# Reading a designed interface one mutation at a time: a minibinder against a DOMON-like domain

The target is a DOMON-like domain-containing protein from Rhizorhapis, and the binder is a minibinder of 76 residues.

Target sequence: MANRTLVRHPASQGSAGLMCAVEVSMLHSCALQLDYRVTGDTDVLKLPPIANPERADNLWQTTCFELFVALDGGKYAEFNFSPSTCWAGYRFEGYRNGMQVLTGVEPVVRFAVEREALRLTAILDLGNLVRDLNGPAGISAVLEQRDGKTSWWALNHPGGKPDFHHWDCFALKLGAARES

Starting binder sequence: NDDEGYQSYEYFQVNTDKGKKLGVQVTAFYEDGEEKFTAKVLDSDGEEIELSDEVKELIYNAESVDDAAAVIKENL

Structure prediction before any mutation:
Amino acid sequence: MANRTLVRHPASQGSAGLMCAVEVSMLHSCALQLDYRVTGDTDVLKLPPIANPERADNLWQTTCFELFVALDGGKYAEFNFSPSTCWAGYRFEGYRNGMQVLTGVEPVVRFAVEREALRLTAILDLGNLVRDLNGPAGISAVLEQRDGKTSWWALNHPGGKPDFHHWDCFALKLGAARES
Amino acid sequence: NDDEGYQSYEYFQVNTDKGKKLGVQVTAFYEDGEEKFTAKVLDSDGEEIELSDEVKELIYNAESVDDAAAVIKENL
């Protein structure tokens, strides 16, 4: 289990009163649970309406939580999780290159609005991609406000514009505690 | 309790015993110091399914979001 605060990107707009964190739990060697939590001025956030849980594209256009998983050979997977409970998965051959829709991974997404927090839980099994999750991962969020302003959140940010695909964002090592 | 009058909700999928996959929103609130629940259930077309009074009463008296989900699983 790892508990990480996400860093707001300097180019972010909107409320300065938001905080974003994630708790990562390994369910087994190739499956994980992510628990994203947003606190503070959450009433400003625009949330997509409830939908049937299924795969959808363009989820990042609104409030959206993301996971990047490094794969062998400089490849990686990107997962998007929506407060609507929809999700998406993509596979890349290299930095922003060779994108394909990822099949064979179906995340389970739950979204909760609580008195003092928004929470998104994503559970996914990556056994079709890897034998063991033991490499770098990136965790991020895009938070859209009702007034159209956007903030970007990640474990780490490269210089310049927000760029969750940058390797510097893959600042969590999965599976590191397995050997004891 | 300072939670009186506040509502929270959670969205998720329920796979029912009858083999349906339903989108569900469970709302939690306090009434007279006790946590109570209601649910909104969507069919595969995104249309709300009307719950019977019996199912609504079981959900209302659930002990948690997951208990309310179990009522939906067992009755739909």
């Amino acid at each position: 289990m790892a508990n990480r605060t996400l860093v707001r990107h300097p180019a972010s707009q909107g409320s300065a009163g938001l905080m974003c964190a994630v708790e990562v739990s390994m369910l087994h060697s190739c499956a994980l649970q992510l628990d994203y939590r947003v606190t503070g001025d959450t009433d400003v956030l625009k949330l997509p309406p409830i939908a049937n849980p299924e795969r959808a594209d363009n989820l990042w256009q609104t409030t959206c939580f993301e996971l990047f998983v490094a794969l062998d050979g400089g490849k990686y997977a990107e997962f998007n999780f929506s407060p609507s409970t929809c999700w998406a998965g993509y596979r890349f051959e290299g930095y922003r290159n060779g994108m394909q829709v990822l099949t064979g991974v179906e995340p389970v997404v739950r979204f909760a609005v609580e008195r003092e927090a928004l929470r998104l839980t994503a559970i996914l099994d990556l056994g079709n991609l890897v034998r063991d999750l033991n490499g770098p991962a990136g965790i991020s969020a895009v938070l859209e406000q009702r007034d159209g302003k956007t903030s970007w959140w990640a474990l780490n940010h490269p210089g310049g514009k927000p760029d969750f695909h940058h390797w510097d964002c893959f600042a969590l090592k999965l599976g590191a505690a397995r050997e004891s | 309790n300072d939670d009186e009058g506040y509502q929270s909700y959670e969205y998720f999928q329920v796979n029912t015993d009858k083999g349906k996959k339903l989108g569900v929103q469970v709302t939690a609130f306090y009434e007279d110091g006790e946590e109570k629940f209601t649910a909104k259930v969507l069919d595969s077309d995104g249309e709300e399914i009307e719950l019977s009074d019996e199912v609504k009463e079981l959900i209302y008296n659930a002990e948690s979001v997951d208990d309310a989900a179990a009522v939906i699983k067992e009755n739909l």

Where does the binder sit? It lies along a target strand running from Val108 to Glu114, with Arg115 just beyond its end. Side chains on this strand alternate between greasy and charged or small: Phe111 and Val113 are hydrophobic, while Arg110 and Glu114 carry opposite charges. Beside the strand is a loop from Leu47 to Pro53, rich in proline and centered on Ile50, and a second short stretch around Pro83 and Ser84.

How does the starting design hold on? Its first strand pairs with the target strand, backbone to backbone, at Tyr9 with Val113 and at Tyr11 with Phe111. Around that core, Asp3 forms a salt bridge with Arg115, Glu10 and Asp66 each form one with Arg110, and Leu42 rests against Ile50.

The structures and the binding effects here are all computed; however reasonable they look, nothing has been measured. Each mutant below carries one mutation and is compared with the baseline, the best design so far.

## 1. D2S

With respect to the target, is the D2S mutant predicted to bind more tightly than the baseline? Asp2 sits in the loop at the start of the binder, where its backbone hydrogen-bonds to the target's Arg115. The mutation swaps an acidic side chain for a small, neutral one.

No, binding is predicted to be essentially unchanged, and the baseline stays as it is. Ser2 now only grazes Arg115, and the backbone hydrogen bond is gone from the model. Its loss seems to cost little, which suggests that this contact near the end of the chain adds little to the predicted binding.

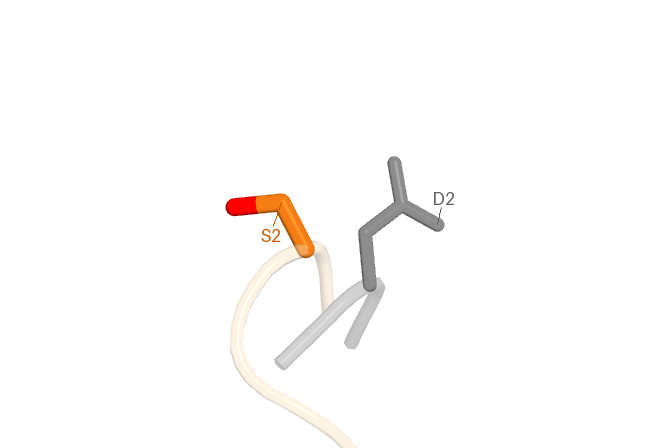
The D2S mutation, with the old side chain in gray and the new one in orange; no target residue is close enough to be drawn in blue. The close-ups each come from a single predicted structure, whose polar contacts are dashed; some don't hold up in repeat predictions, and the text doesn't count them.

## 2. D3S

Is D3S likely to strengthen binding? Asp3 is the next residue in the same loop, and its negative side chain forms a salt bridge with the positive Arg115 of the target. Serine has no charge to offer.

No, the mutation is probably neutral, so the baseline is kept. The model does not place Ser3 with any certainty, but the salt bridge cannot survive without the acid. The likely inference is that this charge pair adds little to the predicted binding, even though it looks attractive on paper.

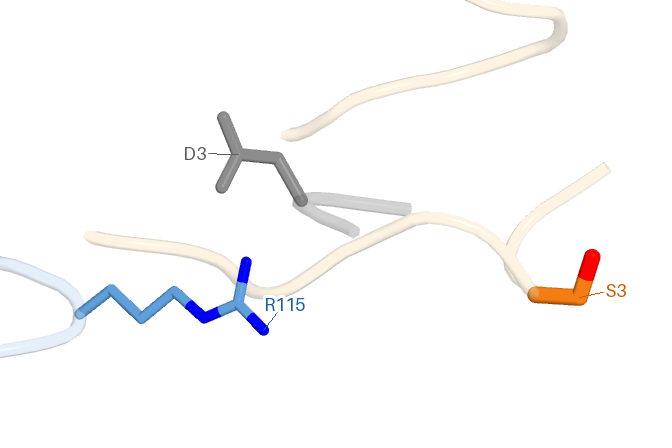
The D3S mutation, shown beside Arg115 of the target.

## 3. S44N

Does S44N strengthen the predicted binding of the binder to the target? Ser44 lies in a loop after the binder's third strand, and its backbone hydrogen-bonds to Asn52 in the target's proline-rich loop. Asparagine is larger but still polar and uncharged.

No, binding is predicted to stay about the same, and the baseline does not change. Asn44 makes the same backbone hydrogen bond to Asn52. Since that bond comes from the backbone, a change of side chain can plausibly leave it alone.

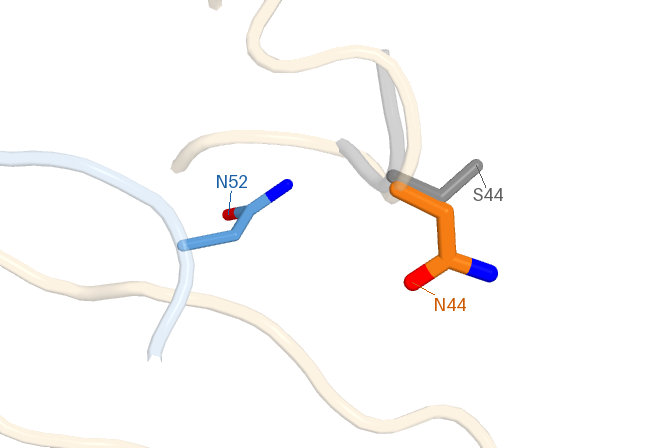
The S44N mutation, shown beside Asn52 of the target.

## 4. D3E

What is the predicted verdict on D3E: tighter, looser or the same binding? The baseline still has Asp3, with its salt bridge to the target's Arg115. Glutamate keeps the negative charge on a side chain one carbon longer.

The same, as far as the prediction can tell, and Asp3 remains in the baseline. Glu3 makes only slight contact with Arg115, and the salt bridge is no longer seen. Together with D3S, this suggests that neither the charge nor its exact reach matters much at this position.

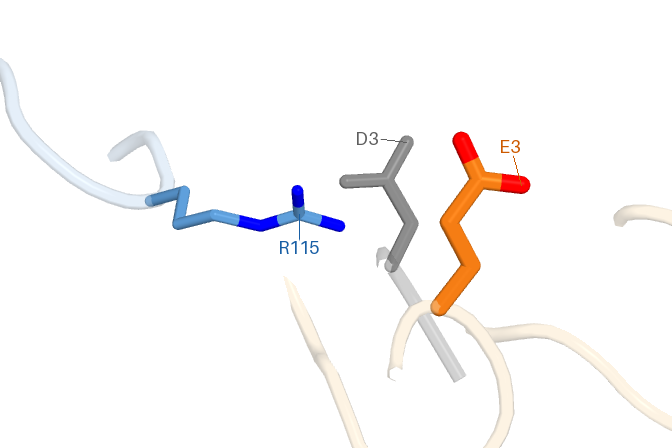
The D3E mutation, shown beside Arg115 of the target.

## 5. F12M

Is the F12M mutant a predicted improvement over the baseline for binding the target? Phe12 is on the binder's first strand, where its aromatic ring lies against the target's Arg110. Methionine is also hydrophobic, but slimmer and more flexible.

Yes, and the predicted improvement is large; F12M is carried forward into the new baseline. Met12 still rests on Arg110. Elsewhere, the binder's Lys21 now reaches Pro53, lying against it and hydrogen-bonding to its backbone through the side chain. A flexible side chain may simply suit the long side chain of Arg110 better than a rigid ring, though the model does not show how much of the gain comes from Lys21.

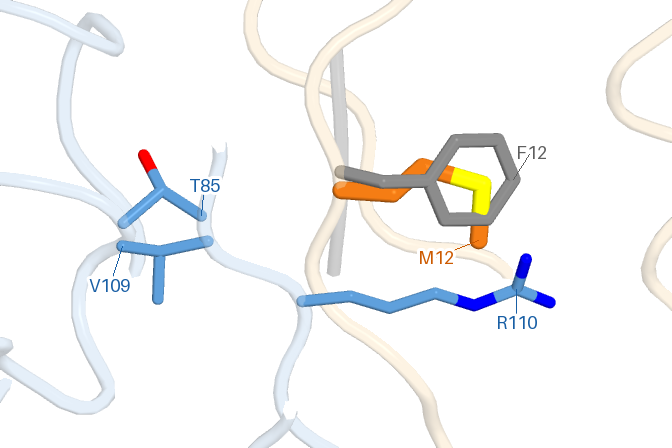
The F12M mutation, shown beside Thr85, Val109 and Arg110 of the target.

## 6. L42F

In which direction does L42F push the predicted binding? Leu42, on the binder's third strand, nestles against Ile50 and Ala51 in the target's loop. Phenylalanine keeps the hydrophobic character but adds a bulky ring.

Downward, and by a large predicted margin, so Leu42 stays in the baseline. The model gives no trustworthy position for Phe42, so its contacts cannot be read. A reasonable guess is that the ring is too big for the space that leucine fills beside Ile50 and Ala51.

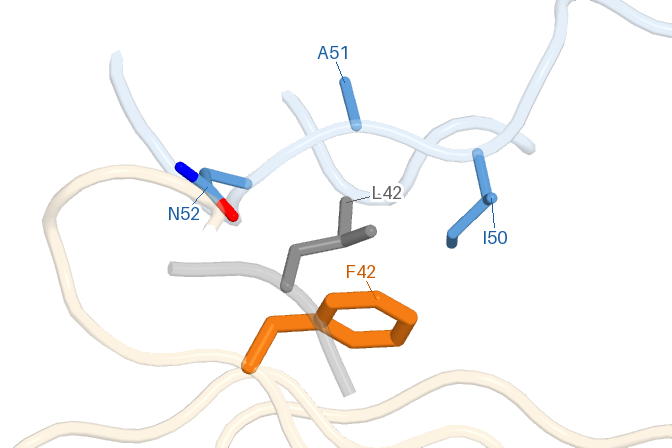
The L42F mutation, shown beside Ile50, Ala51 and Asn52 of the target.

## 7. E10H

With respect to the target, is the E10H mutant predicted to bind more tightly than the baseline? Glu10, on the first strand, forms a salt bridge with Arg110 and lies over Ala112. It also sits close to Glu114, another negative charge. Histidine removes the acid and brings in a ring that is neutral or positive.

Yes, tighter binding is predicted, and E10H joins the baseline. His10 keeps its place over Ala112 but gives up the salt bridge, while the binder's Ser8 now touches Glu114. The likely reason is that removing the repulsion between two acids outweighs the lost pairing with Arg110.

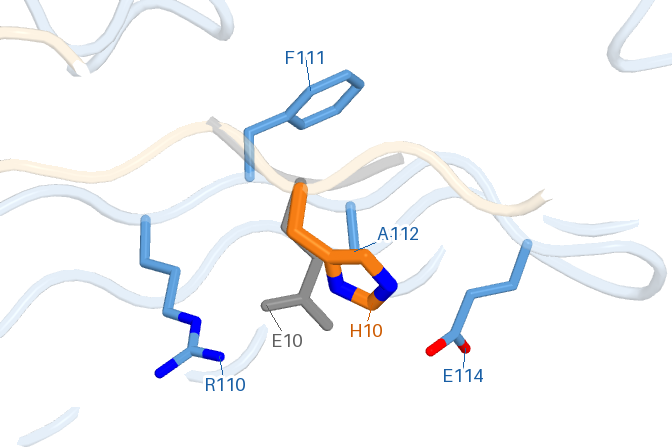
The E10H mutation, shown beside Arg110, Phe111, Ala112 and Glu114 of the target.

## 8. S8I

Is S8I likely to strengthen binding? Ser8 opens the binder's first strand and lies against the target's Glu114. Isoleucine replaces this small polar side chain with a branched, greasy one.

No, it probably weakens binding, and by a lot; the baseline keeps Ser8. The contacts alone do not account for this, because Ile8 still touches Glu114 and His10 even gains a hydrogen bond to Arg110. One plausible cause is that a bulky hydrophobic side chain is a poor neighbor for a charged glutamate.

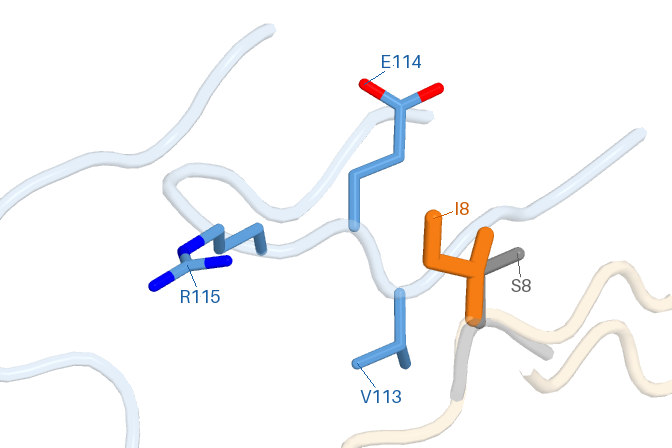
The S8I mutation, shown beside Val113, Glu114 and Arg115 of the target.

## 9. D3E, on the current baseline

Does D3E strengthen the predicted binding of the binder to the target now that residues 10 and 12 have changed? The question is the same as before, and so is the old contact: Asp3 forms a salt bridge with Arg115.

No, binding is again predicted to stay about the same, and the baseline keeps Asp3. As before, Glu3 has little more than a glancing contact with Arg115. The changes on the first strand do not seem to make this loop position any more sensitive.

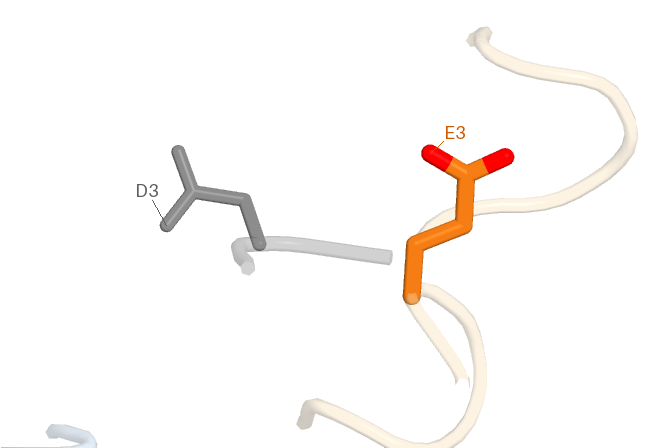
The D3E mutation on the later baseline; no target residue is close enough to be drawn.

## 10. Y9Q

What is the predicted verdict on Y9Q: tighter, looser or the same? Tyr9 sits on the first strand facing Val113. Its backbone pairs with the backbone of Val113, and its side chain covers that residue. Glutamine is polar and has no ring.

Looser, according to the prediction, so Tyr9 stays. Gln9 keeps the backbone pairing but loses the side-chain contact with Val113. A polar amide is probably a weaker partner for a greasy valine than tyrosine's ring.

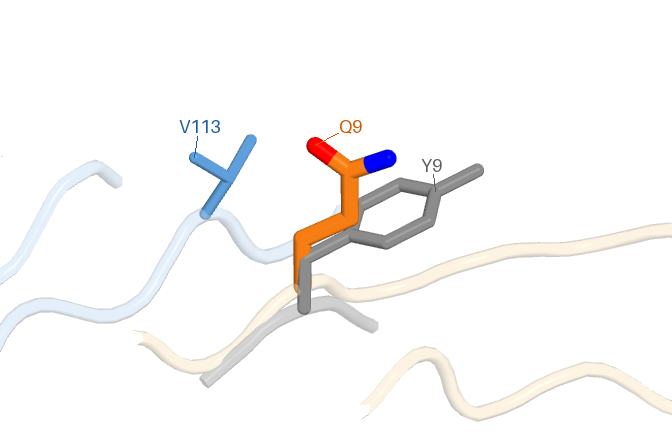
The Y9Q mutation, shown beside Val113 of the target.

## 11. S8G

Is the S8G mutant a predicted improvement over the baseline for binding the target? Ser8 lies against Glu114, as before. Glycine takes the side chain away altogether.

No, it is predicted to be on par, and the baseline is unchanged. Gly8 leaves Glu114 and makes only a faint contact with Val113, while the binder's Tyr11 now touches Pro49. It seems that serine's small side chain is not essential here, and that leaving the space empty does no harm.

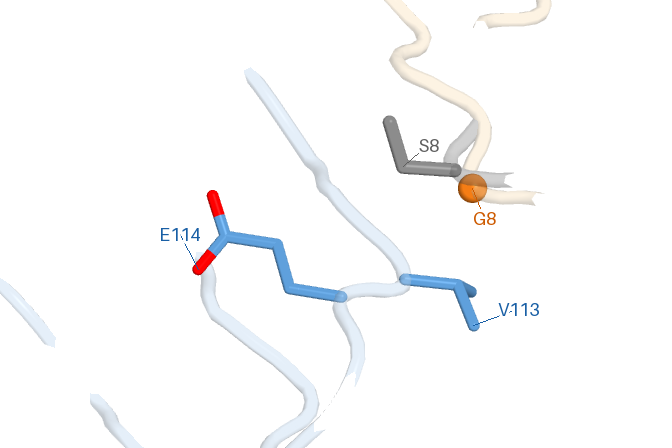
The S8G mutation, shown beside Val113 and Glu114 of the target.

## 12. D66E

In which direction does D66E push the predicted binding? Asp66 is on the binder's second helix and forms a salt bridge with the target's Arg110. Glutamate has the same charge and one more carbon.

Downward, with a large predicted loss, so the baseline keeps Asp66. The listed contact does not explain it, since Glu66 still forms the salt bridge with Arg110. Perhaps the longer side chain fits less comfortably, but that is only a guess.

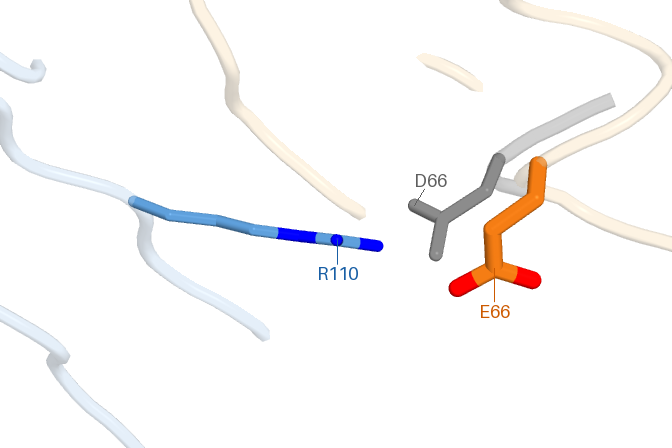
The D66E mutation, shown beside Arg110 of the target.

## 13. G46L

With respect to the target, is the G46L mutant predicted to bind more tightly than the baseline? Gly46 is in the loop after the third strand, with only a slight contact to Asn52. Leucine would put a sizable hydrophobic side chain close to the target's loop.

No; binding is predicted to be far weaker, and Gly46 stays. Leu46 does find a partner in Ala51, but Leu42 loses its own contact with Ala51 and Lys21 no longer rests against Pro53. The added bulk probably displaces contacts that were already in place.

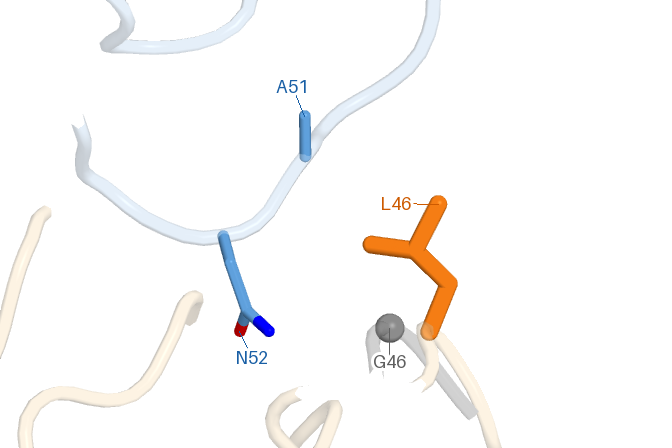
The G46L mutation, shown beside Ala51 and Asn52 of the target.

## 14. Y9K

Is Y9K likely to strengthen binding? Tyr9 still covers Val113 and pairs with its backbone. Lysine brings a long side chain with a positive charge.

No, it probably weakens binding, and the baseline is kept. Lys9 holds on to the backbone pairing but not to the side-chain contact. As with glutamine, the likely trouble is a strongly polar group facing hydrophobic Val113.

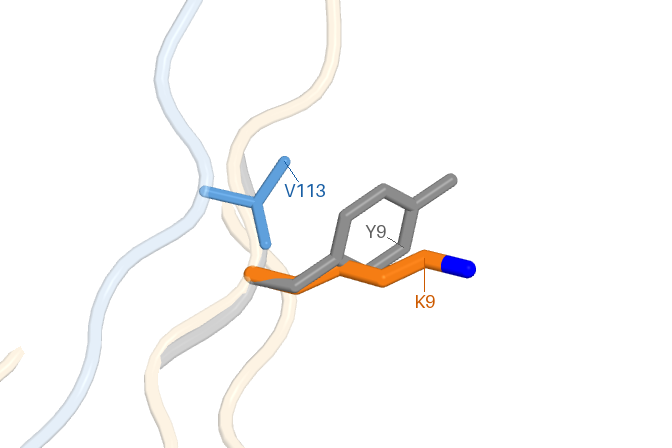
The Y9K mutation, shown beside Val113 of the target.

## 15. Y9V

Does Y9V strengthen the predicted binding of the binder to the target? The old contacts at Tyr9 are the same, but this time the newcomer is small and hydrophobic.

No, binding is predicted to stay about the same, so Tyr9 remains. Val9 retains the backbone pairing and, like the other two replacements, loses the side-chain contact with Val113. That shared loss therefore cannot explain why glutamine and lysine fare worse; the hydrophobic character of valine may be what makes the difference.

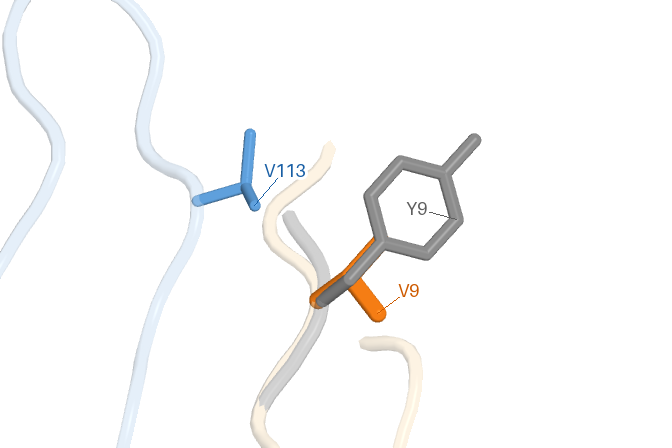
The Y9V mutation, shown beside Val113 of the target.

## 16. Y11Q

What is the predicted verdict on Y11Q: tighter, looser or the same? Tyr11 is in the middle of the first strand. Its side chain touches Ile50 and Phe111, and its backbone pairs with that of Phe111. Glutamine gives up the ring for a flexible amide.

Tighter, by prediction, and Y11Q enters the baseline. Gln11 keeps the backbone pairing and the contact with Ile50, and its side chain now hydrogen-bonds to the backbone of Pro48, Ile50 and Pro83. Its side chain no longer rests on Phe111, while the binder's Gln25 newly meets Ile50. The likely advantage is that an amide can satisfy polar backbone groups in the target's loops.

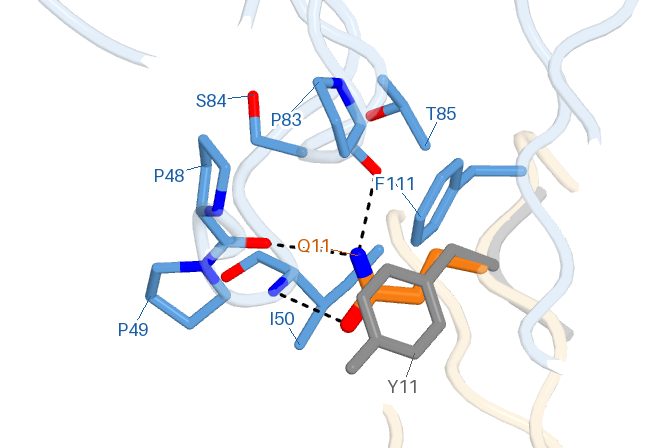
The Y11Q mutation, shown beside Pro48, Pro49, Ile50, Pro83, Ser84, Thr85 and Phe111 of the target.

## 17. V24Y

Is the V24Y mutant a predicted improvement over the baseline for binding the target? Val24 is on the binder's second strand and only skims Ile50. Tyrosine is much larger and aromatic.

No, it is a long step backward in the prediction, and Val24 stays. Tyr24 touches Ile50 no more than valine did, yet contacts shift around it: Ser8 loses Glu114, and the backbone hydrogen bond to Asn52 passes from Ser44 to Gly23. A large ring probably disturbs the fit here without earning a firm contact of its own.

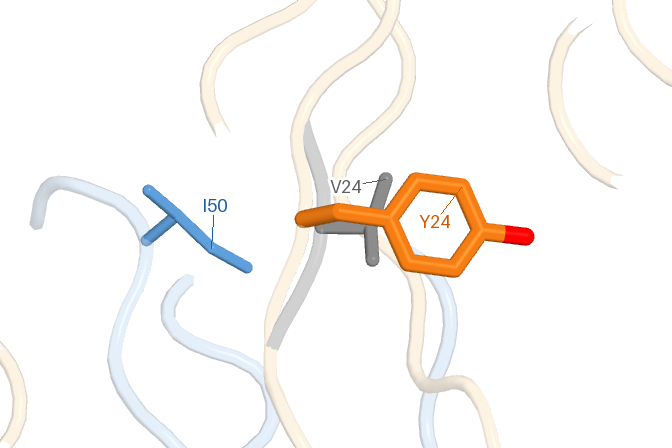
The V24Y mutation, shown beside Ile50 of the target.

## Which design comes out best?

The best design is the starting binder with three mutations, F12M, E10H and Y11Q, and it is predicted to bind far better than the start.

Final binder sequence: NDDEGYQSYHQMQVNTDKGKKLGVQVTAFYEDGEEKFTAKVLDSDGEEIELSDEVKELIYNAESVDDAAAVIKENL

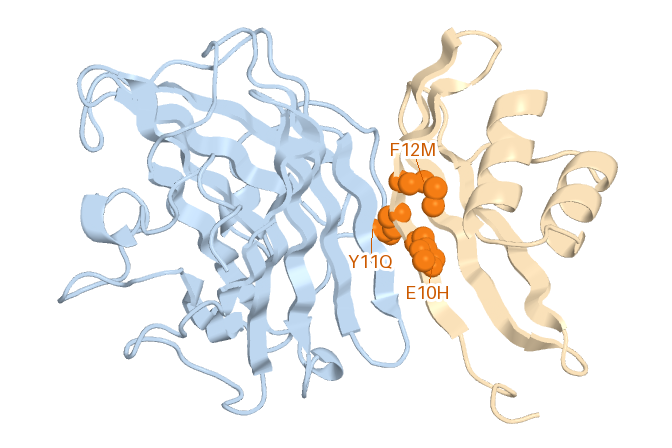
The whole final complex, with the target in pale blue, the binder in pale orange and the side chains that differ from the start as orange spheres.

## What does this target want from a binder?

The predictions favor a binder strand that pairs with the target strand at Phe111 and Val113, with side chains chosen one by one. Position 9, facing Val113, favors tyrosine or valine over glutamine or lysine. Position 10, near both Arg110 and Glu114, does better with histidine than with glutamate. Position 11 favors glutamine over tyrosine, probably because it can reach the loop backbone around Pro48, Ile50 and Pro83. Position 12, against Arg110, strongly favors methionine over phenylalanine.

Where is there little room? Position 8 accepts serine or glycine but not isoleucine. Leucine at 42, glycine at 46 and valine at 24 are each predicted to be far better than the one larger residue tried there. At position 66, facing Arg110, aspartate is strongly preferred to glutamate, for reasons the contacts leave open.

What matters less? Positions 2, 3 and 44 tolerate the changes tried, including loss of the salt bridge to Arg115. The predictions therefore advise against adding bulk beside the Ile50 loop, placing an acid at position 10 near Glu114, or judging a mutation by its contacts alone.